# Substitutions in a minibinder against a bacterial cupin domain

The target is the C-terminal cupin domain of a bacterial type II phosphomannose isomerase.

Target sequence: MVHDQRVENEHDERPWGSYTVLDDAPDHKVKRIEVLPGKRLSYQRHARRAEHWFVVSGTAEVTLDGDVVVLRPGEAIDIAQGAAHRVANPGEALLVFVEVQHGEYFGEDDIERLDDDYGRA

Starting binder: GSDDDFLARLLRFSPEELRRLLRELVRFARENPGALSPVRVAYAFAVILAAPGYSPAEKKEFLAFYRELREIFRRQ

The two are predicted to dock like this:
């Protein structure tokens, strides 16, 4: 049978917005992430993966190991394995970006939350 | 990087231009086994499918090209 993950995309809604898994493979995972105006994800790091973020629409305020950078559509950033990172939407429009994960393991239990607006740390 | 720059430009393609590119990409993949990176293709399609400038019907069409490429990769 020729069947793959594209028929059964994982989608999850969070207090800050949502994500959709678009491809899930042994050596990568690709997500579309949507962040509501004024919301941000937890400040976090991962022991077993690195990430690449590309902004499709809206404005991303990225904190990376304490340094803040703002990304506009068409701009990207690399998140090294182990680096503390957070994305925030400082704007009034929905932030949409693509996250590519590279590494050994992409499970949610590899998330170390350092600061969390939603009581999950 | 060069992929990010290309994807930023690709977001401005008309649906007709993108369709033409995607058909050529599928032909290339079939004629050149192993030449395309599955993760780079997945990344490009994630950007395309997230783009605000394409309709749901157009995105469904582009998704069909992606499924065809994934099938090519699976058979290699």
């Amino acid at each position: 049978m020729v069947h793959d993950q594209r028929v059964e995309n994982e989608h999850d809604e969070r207090p800050w917005g949502s994500y959709t898994v678009l491809d899930d493979a042994p050596d990568h995972k690709v997500k579309r992430i949507e962040v509501l105006p004024g919301k941000r994800l937890s400040y976090q790091r991962h022991a077993r993966r690195a990430e690449h973020w590309f902004v499709v629409s809206g404005t991303a305020e990225v904190t990376l190991d304490g340094d803040v950078v703002v990304l506009r559509p068409g701009e990207a950033i690399d998140i090294a394995q182990g680096a503390a990172h957070r994305v925030a939407n400082p704007g009034e429009a929905l932030l949409v970006f693509v996250e590519v994960q590279h590494g050994e393991y992409f499970g949610e239990d590899d998330i170390e939350r350092l600061d969390d607006d939603y009581g999950r740390a | 990087g060069s992929d990010d720059d290309f994807l930023a430009r690709l977001l401005r393609f008309s649906p007709e231009e993108l369709r033409r590119l995607l058909r050529e990409l599928v032909r290339f993949a079939r004629e050149n086994p192993g030449a395309l990176s599955p993760v780079r293709v997945a990344y490009a399609f994630a950007v395309i499918l997230a783009a605000p400038g394409y309709s749901p019907a157009e995105k469904k069409e582009f998704l069909a090209f992606y499924r065809e490429l994934r099938e090519i990769f699976r058979r290699q």

Every structure and every effect on binding described here comes from computation rather than measurement.

## Design 1: Leu11→Ile and Arg70→Glu

With Leu11→Ile and Arg70→Glu, the binder greatly underperforms the starting sequence in silico and has no reliable pose. Originally, Leu11 in helix 1 rests against target Phe54, while Arg70 in helix 4 grazes target Gln5, Leu22 and Asp23. Glutamate may repel that aspartate, or the β-branched isoleucine may fit poorly.

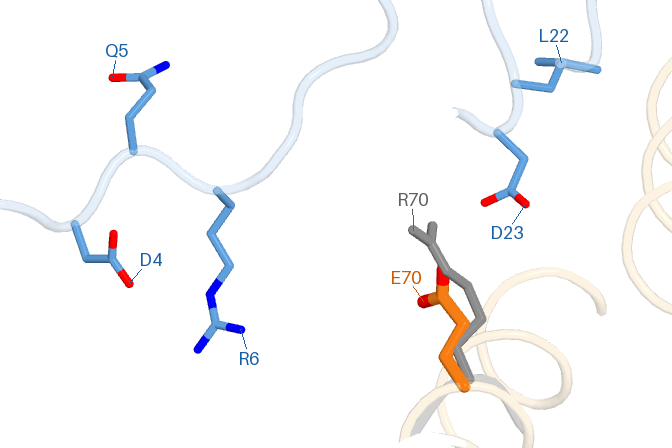
Arg70→Glu near target Gln5, Leu22 and Asp23, with the old side chain gray, the new one orange and target residues blue. Throughout, dashed lines are the polar contacts of just the one model drawn; the discussion ignores those that don't recur across predictions.

## Design 2: Ala42→Ser and Arg70→Met

Ala42→Ser and Arg70→Met are predicted to destabilize the complex severely, leaving its geometry uncertain. Ala42 in helix 3 sits against target Asp23, where an added hydroxyl could be hard to accommodate. Methionine also removes a positive charge near that carboxylate. The starting binder remains the parent sequence.

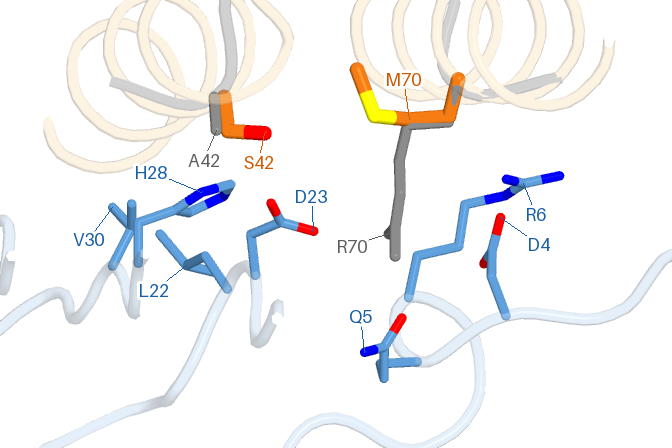
Ala42→Ser and Arg70→Met, overlaid on the parent pose near target Leu22, Asp23 and His28.

## Design 3: Val39→Ile and Ala44→Phe

Val39→Ile and Ala44→Phe, both in helix 3, are expected to enhance affinity. Val39 touches target His28; isoleucine, one carbon larger, keeps that contact and reaches target Val100. Binder position 44 has no persistent target contact before or after. The added hydrophobic packing is a plausible explanation, though an indirect contribution from Phe44 cannot be excluded. Both substitutions enter the parent sequence.

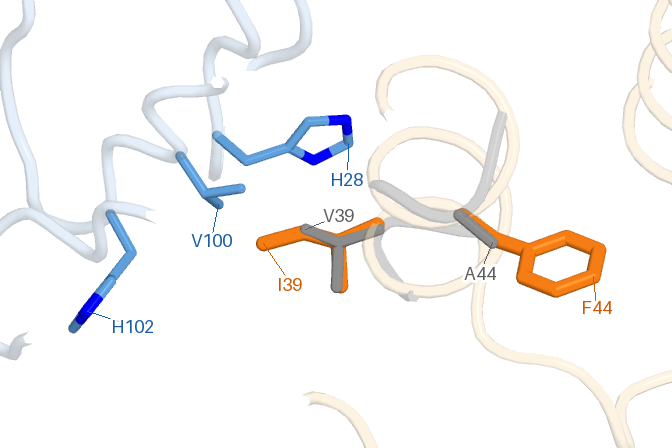
Val39→Ile and Ala44→Phe, with target His28, Val100 and His102.

## Design 4: Ala8→Phe and Lys60→Gln

Ala8→Phe with Lys60→Gln is computed to be highly unfavorable. Ala8 in helix 1 lies against target Gly74. Phenylalanine additionally reaches target Pro73, but binder Pro52 loses its contact with target Ser57. Position 60 in helix 4 makes no lasting target contact either way. The ring may be too bulky for this close approach to the target backbone, shifting the binder.

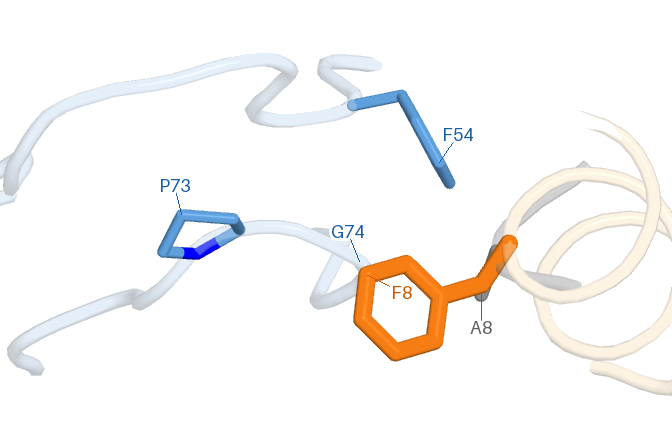
Ala8→Phe beside target Phe54, Pro73 and Gly74.

## Design 5: Leu7→Ala and Tyr66→Phe

The design carrying Leu7→Ala and Tyr66→Phe outperforms the parent sequence in silico and replaces it. In helix 1, Ala7 still touches target Phe54, and binder Ala8 now joins it, suggesting that the smaller side chain lets the helix settle against the ring. In helix 4, Phe66 trades the tyrosine's hydrogen bond to target Asp23 for simple packing.

Binder Val47 and Pro52 lose their contacts with target Val98 and Ser57, respectively, so the gain comes despite some lost packing. Either substitution could be responsible.

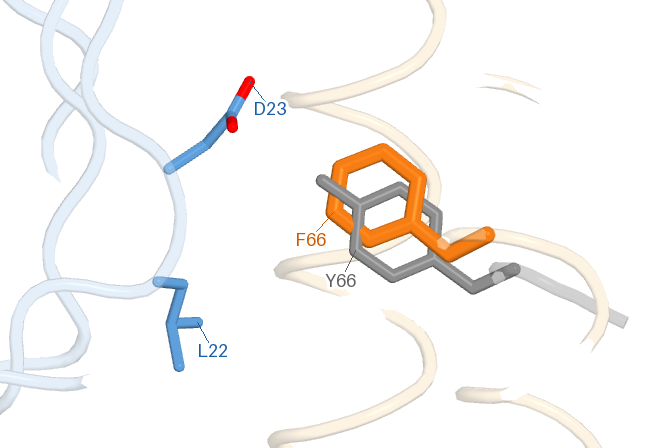
Tyr66→Phe beside target Leu22 and Asp23.

## Design 6: Val47→Ala, Phe66→Gln and Arg70→Phe

Together, Val47→Ala, Phe66→Gln and Arg70→Phe are expected to reduce affinity sharply, and no dependable pose emerges. In the parent sequence, Val47 in helix 3 contacts target Phe54, while Phe66 leans on target Asp23 and Arg70 now forms a salt bridge with it. Removing that charge while trimming hydrophobic surface probably weakens both patches.

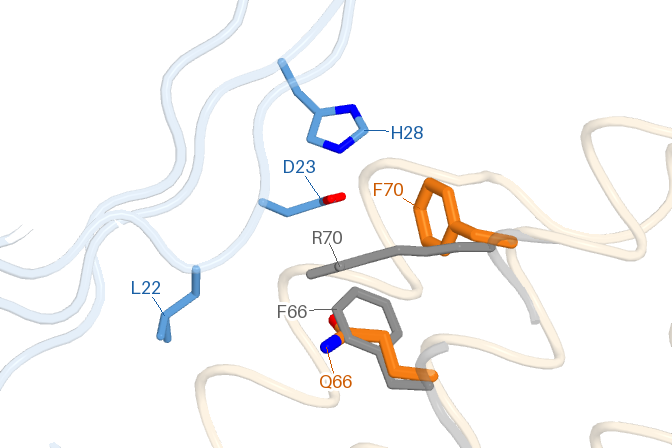
Arg70→Phe and Phe66→Gln, superposed on the parent pose near target Leu22, Asp23 and His28.

## Design 7: Leu11→Met, Tyr43→Trp and Val47→Ala

Leu11→Met, Tyr43→Trp and Val47→Ala are predicted to be strongly destabilizing, and the binder cannot be placed with confidence. All three original residues touch target Phe54, and Tyr43 in helix 3 also contacts target His52, Val98 and Val100. A flexible methionine, a larger indole and a shorter alanine together probably spoil the fit of this hydrophobic cluster.

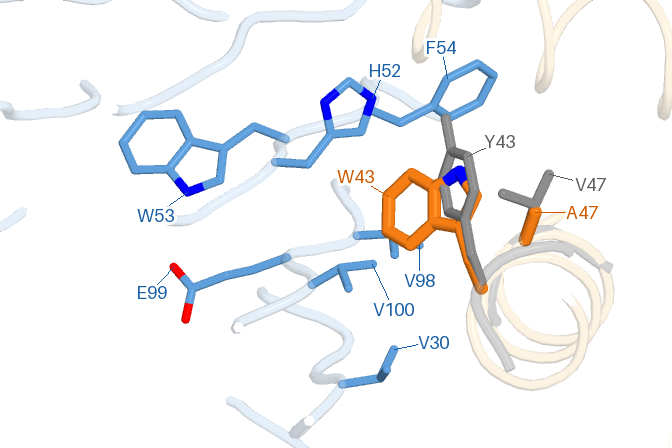
Tyr43→Trp and Val47→Ala, overlaid on the parent pose near target His52, Phe54, Val98 and Val100.

## Design 8: Tyr43→Phe, Val47→Ile and Arg70→Lys

The combination of Tyr43→Phe, Val47→Ile and Arg70→Lys is computed to be roughly neutral and is not carried forward. Phe43 retains the tyrosine's packing, Ile47 adds target Val98 to its Phe54 contact, and Lys70 preserves the salt bridge to target Asp23. Binder Asp4 gains contact with target Phe54, while binder Ala8 leaves target Phe54 and Gly74. Conserving ring, hydrophobicity and charge seems tolerable, although gains and losses may cancel.

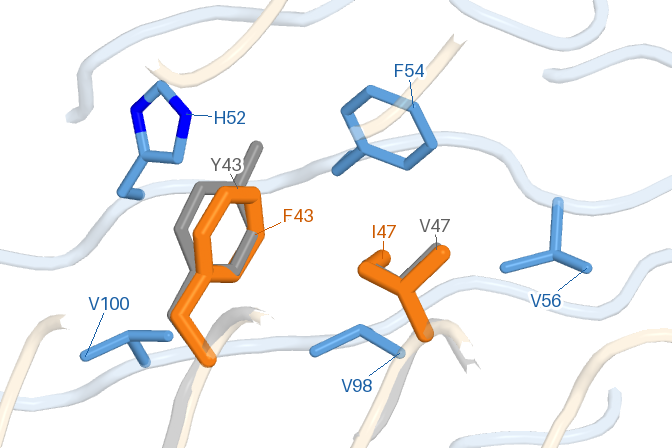
Tyr43→Phe and Val47→Ile, with target His52, Phe54, Val98 and Val100.

## Design 9: Leu11→Tyr and Arg70→Asn

A binder with Leu11→Tyr and Arg70→Asn underperforms badly in silico, with no well-defined binding mode. Asparagine is short and neutral, so it cannot replace the salt bridge to target Asp23. Tyrosine may also crowd target Phe54, where leucine supplies a compact aliphatic contact.

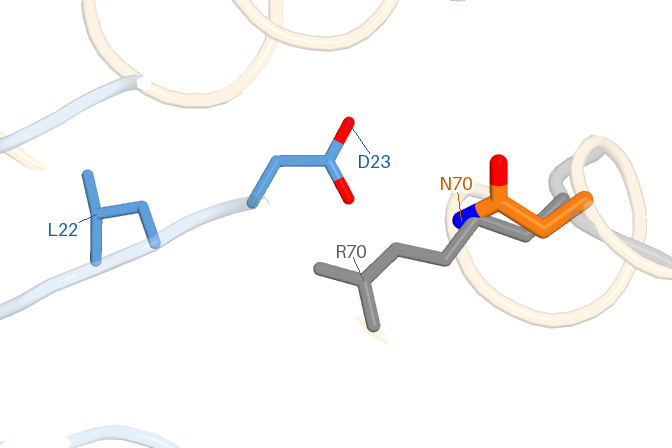
Arg70→Asn, superposed on the parent pose beside target Leu22 and Asp23.

## Design 10: Asp4→Met and Ala46→Lys

Asp4→Met and Ala46→Lys are expected to reduce affinity greatly, and the pose becomes unreliable. Binder Asp4 in helix 1 hydrogen-bonds to target His52 and touches target Ala76; methionine lacks its carboxylate. Ala46 in helix 3 faces target Val98, where burying a long, charged lysine is likely to be costly.

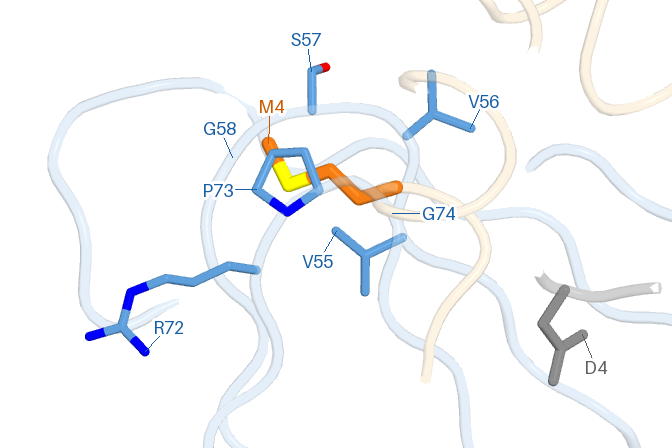
Binder Asp4→Met, overlaid on the parent pose, with target Val55, Val56, Pro73 and Gly74.

## Design 11: Ala46→Leu, Val47→Gly and Phe66→Ile

Ala46→Leu, Val47→Gly and Phe66→Ile are computed to be very unfavorable, yielding no trustworthy complex. The parent residues contact target Val98, Phe54 and Asp23, respectively. Leucine may overfill the alanine's space, glycine removes a packing side chain and tends to loosen helices, and isoleucine lacks the flat face of the ring. These effects cannot be separated here.

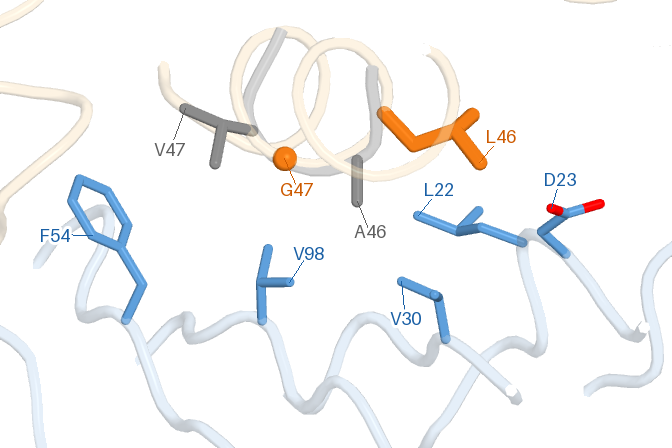
Ala46→Leu and Val47→Gly, superposed on the parent pose near target Val30, Phe54 and Val98.

## Design 12: Pro38→Met, Ile39→Phe and Phe66→His

Introducing Pro38→Met, Ile39→Phe and Phe66→His is predicted to destabilize the complex markedly. In helix 3, Met38 loses the proline's glancing contact with target His28. Ile39 contacts only His28 in the current parent sequence, whereas Phe39 also reaches target Val100 and His102. However, His66 merely brushes target Asp23, and binder Ala42 and Tyr43 lose target Asp23 and Val98, respectively. The ring at position 39 may gain its contacts by displacing its neighbors.

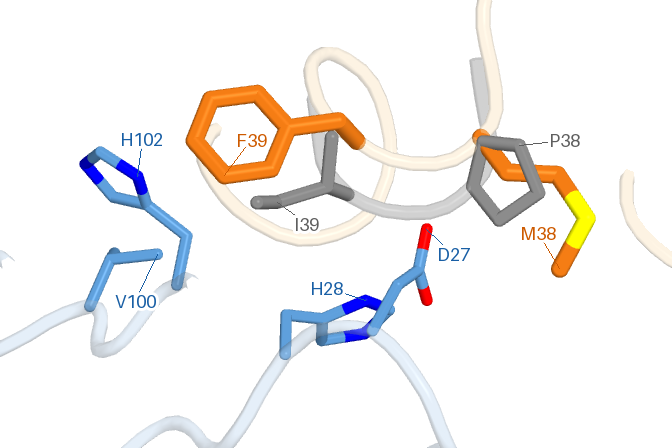
Ile39→Phe and Pro38→Met, with target Asp27, His28, Val100 and His102.

## Design 13: Ala7→Thr and Arg70→Leu

With Ala7→Thr and Arg70→Leu, the design underperforms by a wide margin in silico, and its placement is uncertain. Leucine cannot pair with the charge of target Asp23 as arginine does. Threonine brings a hydroxyl and a β-branch to the spot where alanine meets target Phe54, which may suit neither the ring nor the helix.

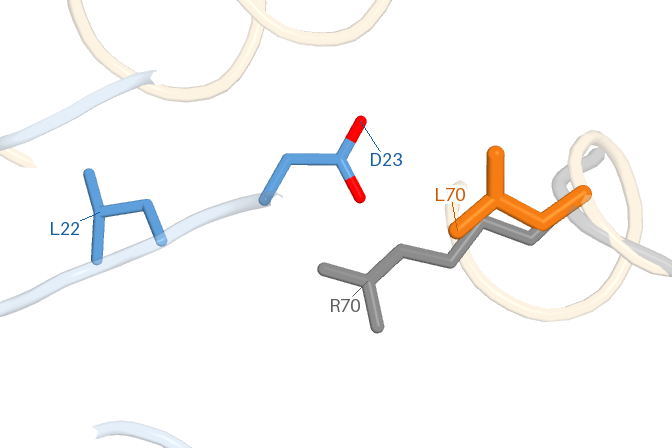
Arg70→Leu, overlaid on the parent pose beside target Leu22 and Asp23.

## Design 14: Asp4→Tyr, Ala42→Lys and Ala51→Ser

Asp4→Tyr, Ala42→Lys and Ala51→Ser bring a large expected loss of affinity and no convincing pose. Tyrosine replaces the binder carboxylate at target His52, presumably costing the hydrogen bond. Lysine could in principle pair with target Asp23, but may not fit where Ala42 sits against it. Ala51, in a binder loop, only skims target Val56, making it a less obvious cause.

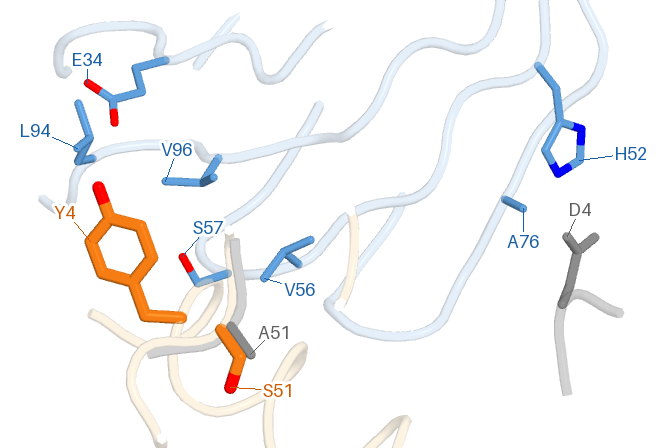
Binder Asp4→Tyr and Ala51→Ser, superposed on the parent pose near target His52, Val56 and Ala76.

## Design 15: Tyr43→Leu and Ala50→Pro

Pairing Tyr43→Leu with Ala50→Pro is computed to be strongly unfavorable and leaves the binding mode unresolved. Leucine probably cannot span target His52, Phe54, Val98 and Val100 as the aromatic ring does. Ala50 contacts target Arg32 and Val56 from helix 3, which proline could distort because it lacks a backbone amide hydrogen.

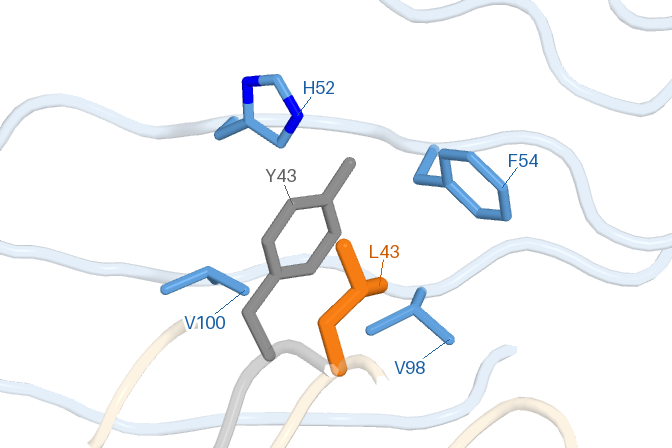
Tyr43→Leu among target His52, Phe54, Val98 and Val100.

## Design 16: Asp4→Ala and Ile39→Phe

Asp4→Ala plus Ile39→Phe is predicted to destabilize the complex substantially. Binder Ala4 loses the hydrogen bond to target His52 and only grazes the surrounding surface. Phe39 keeps target His28 and adds Val100, but binder Phe66 comes away from target Asp23. As in design 12, Phe39 accompanies poorer packing at Asp23, which suggests crowding, though the missing hydrogen bond could matter as much.

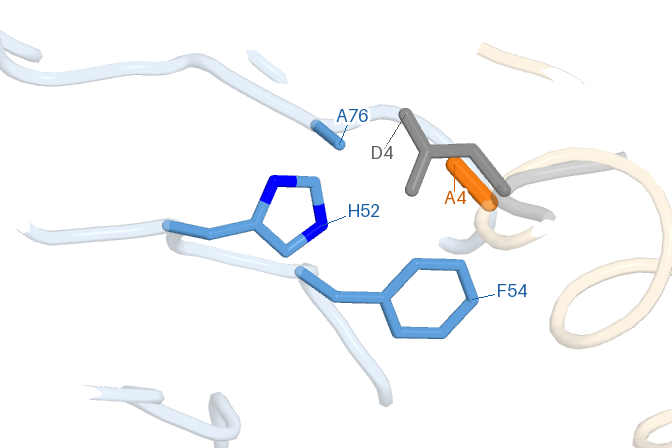
Binder Asp4→Ala beside target His52, Phe54 and Ala76.

## Design 17: Leu18→Ala, Ala50→Thr and Arg70→Lys

Leu18→Ala, Ala50→Thr and Arg70→Lys are predicted to stabilize the complex, and all three are kept. Thr50 retains the alanine's contacts with target Arg32 and Val56 and adds Val98, while Lys70 maintains the salt bridge to target Asp23. Position 18 in helix 2 has no consistent target contact in either form.

Elsewhere, binder Leu11 gains target Val56, and binder Ile39 gains target His102. Threonine plausibly fills spare room between the target valines, but its effect is not isolated.

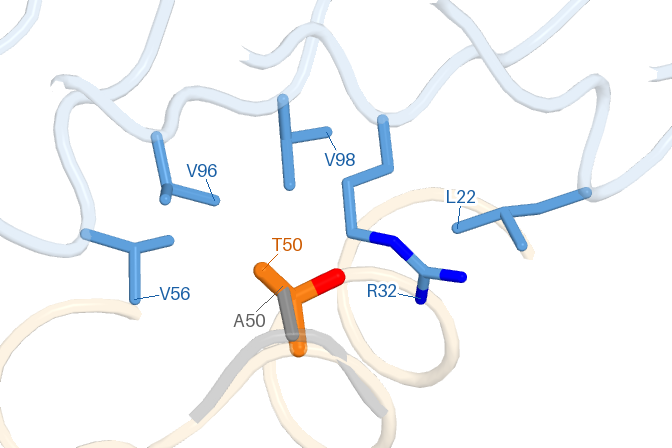
Ala50→Thr, with target Arg32, Val56 and Val98.

## What the predictions favor

Design 17 is the best overall, far outperforming the starting binder in silico with a confidently modelled interface. It carries Leu7→Ala, Leu18→Ala, Val39→Ile, Ala44→Phe, Ala50→Thr, Tyr66→Phe and Arg70→Lys.

Final sequence: GSDDDFAARLLRFSPEEARRLLRELVRFARENPGALSPIRVAYFFAVILTAPGYSPAEKKEFLAFFRELKEIFRRQ

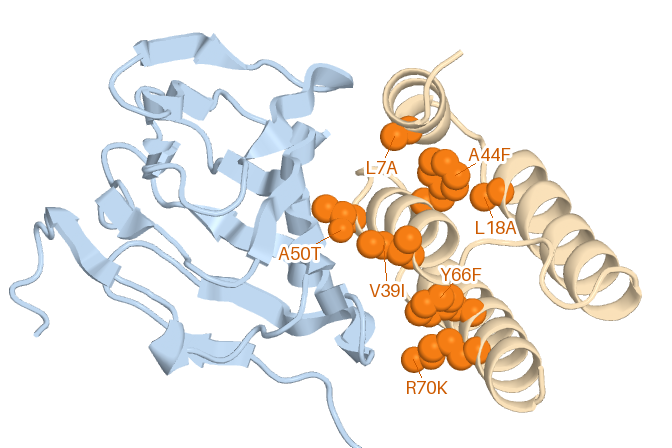
The final complex, with the target pale blue, the binder pale orange and side chains that differ from the start as orange spheres.

The predictions favor closely fitted hydrophobic packing across the target strands bearing Phe54, Val56, Val98 and Val100. On the binder, that means tyrosine or phenylalanine at 43, medium aliphatic residues at 11, 39 and 47, alanines at 7, 8, 42 and 46, and a compact threonine at 50. Around this core, binder Asp4 hydrogen-bonds to target His52, while Phe66 and a lysine or arginine at 70 engage target Asp23.

Because the substitutions come in groups, the cautions are inferences. The predictions argue against losing the binder's positive charge at 70 or its carboxylate at 4, placing bulky residues at 8, 42 or 46 or a ring at 39, shrinking 47, and introducing glycine or proline into helix 3.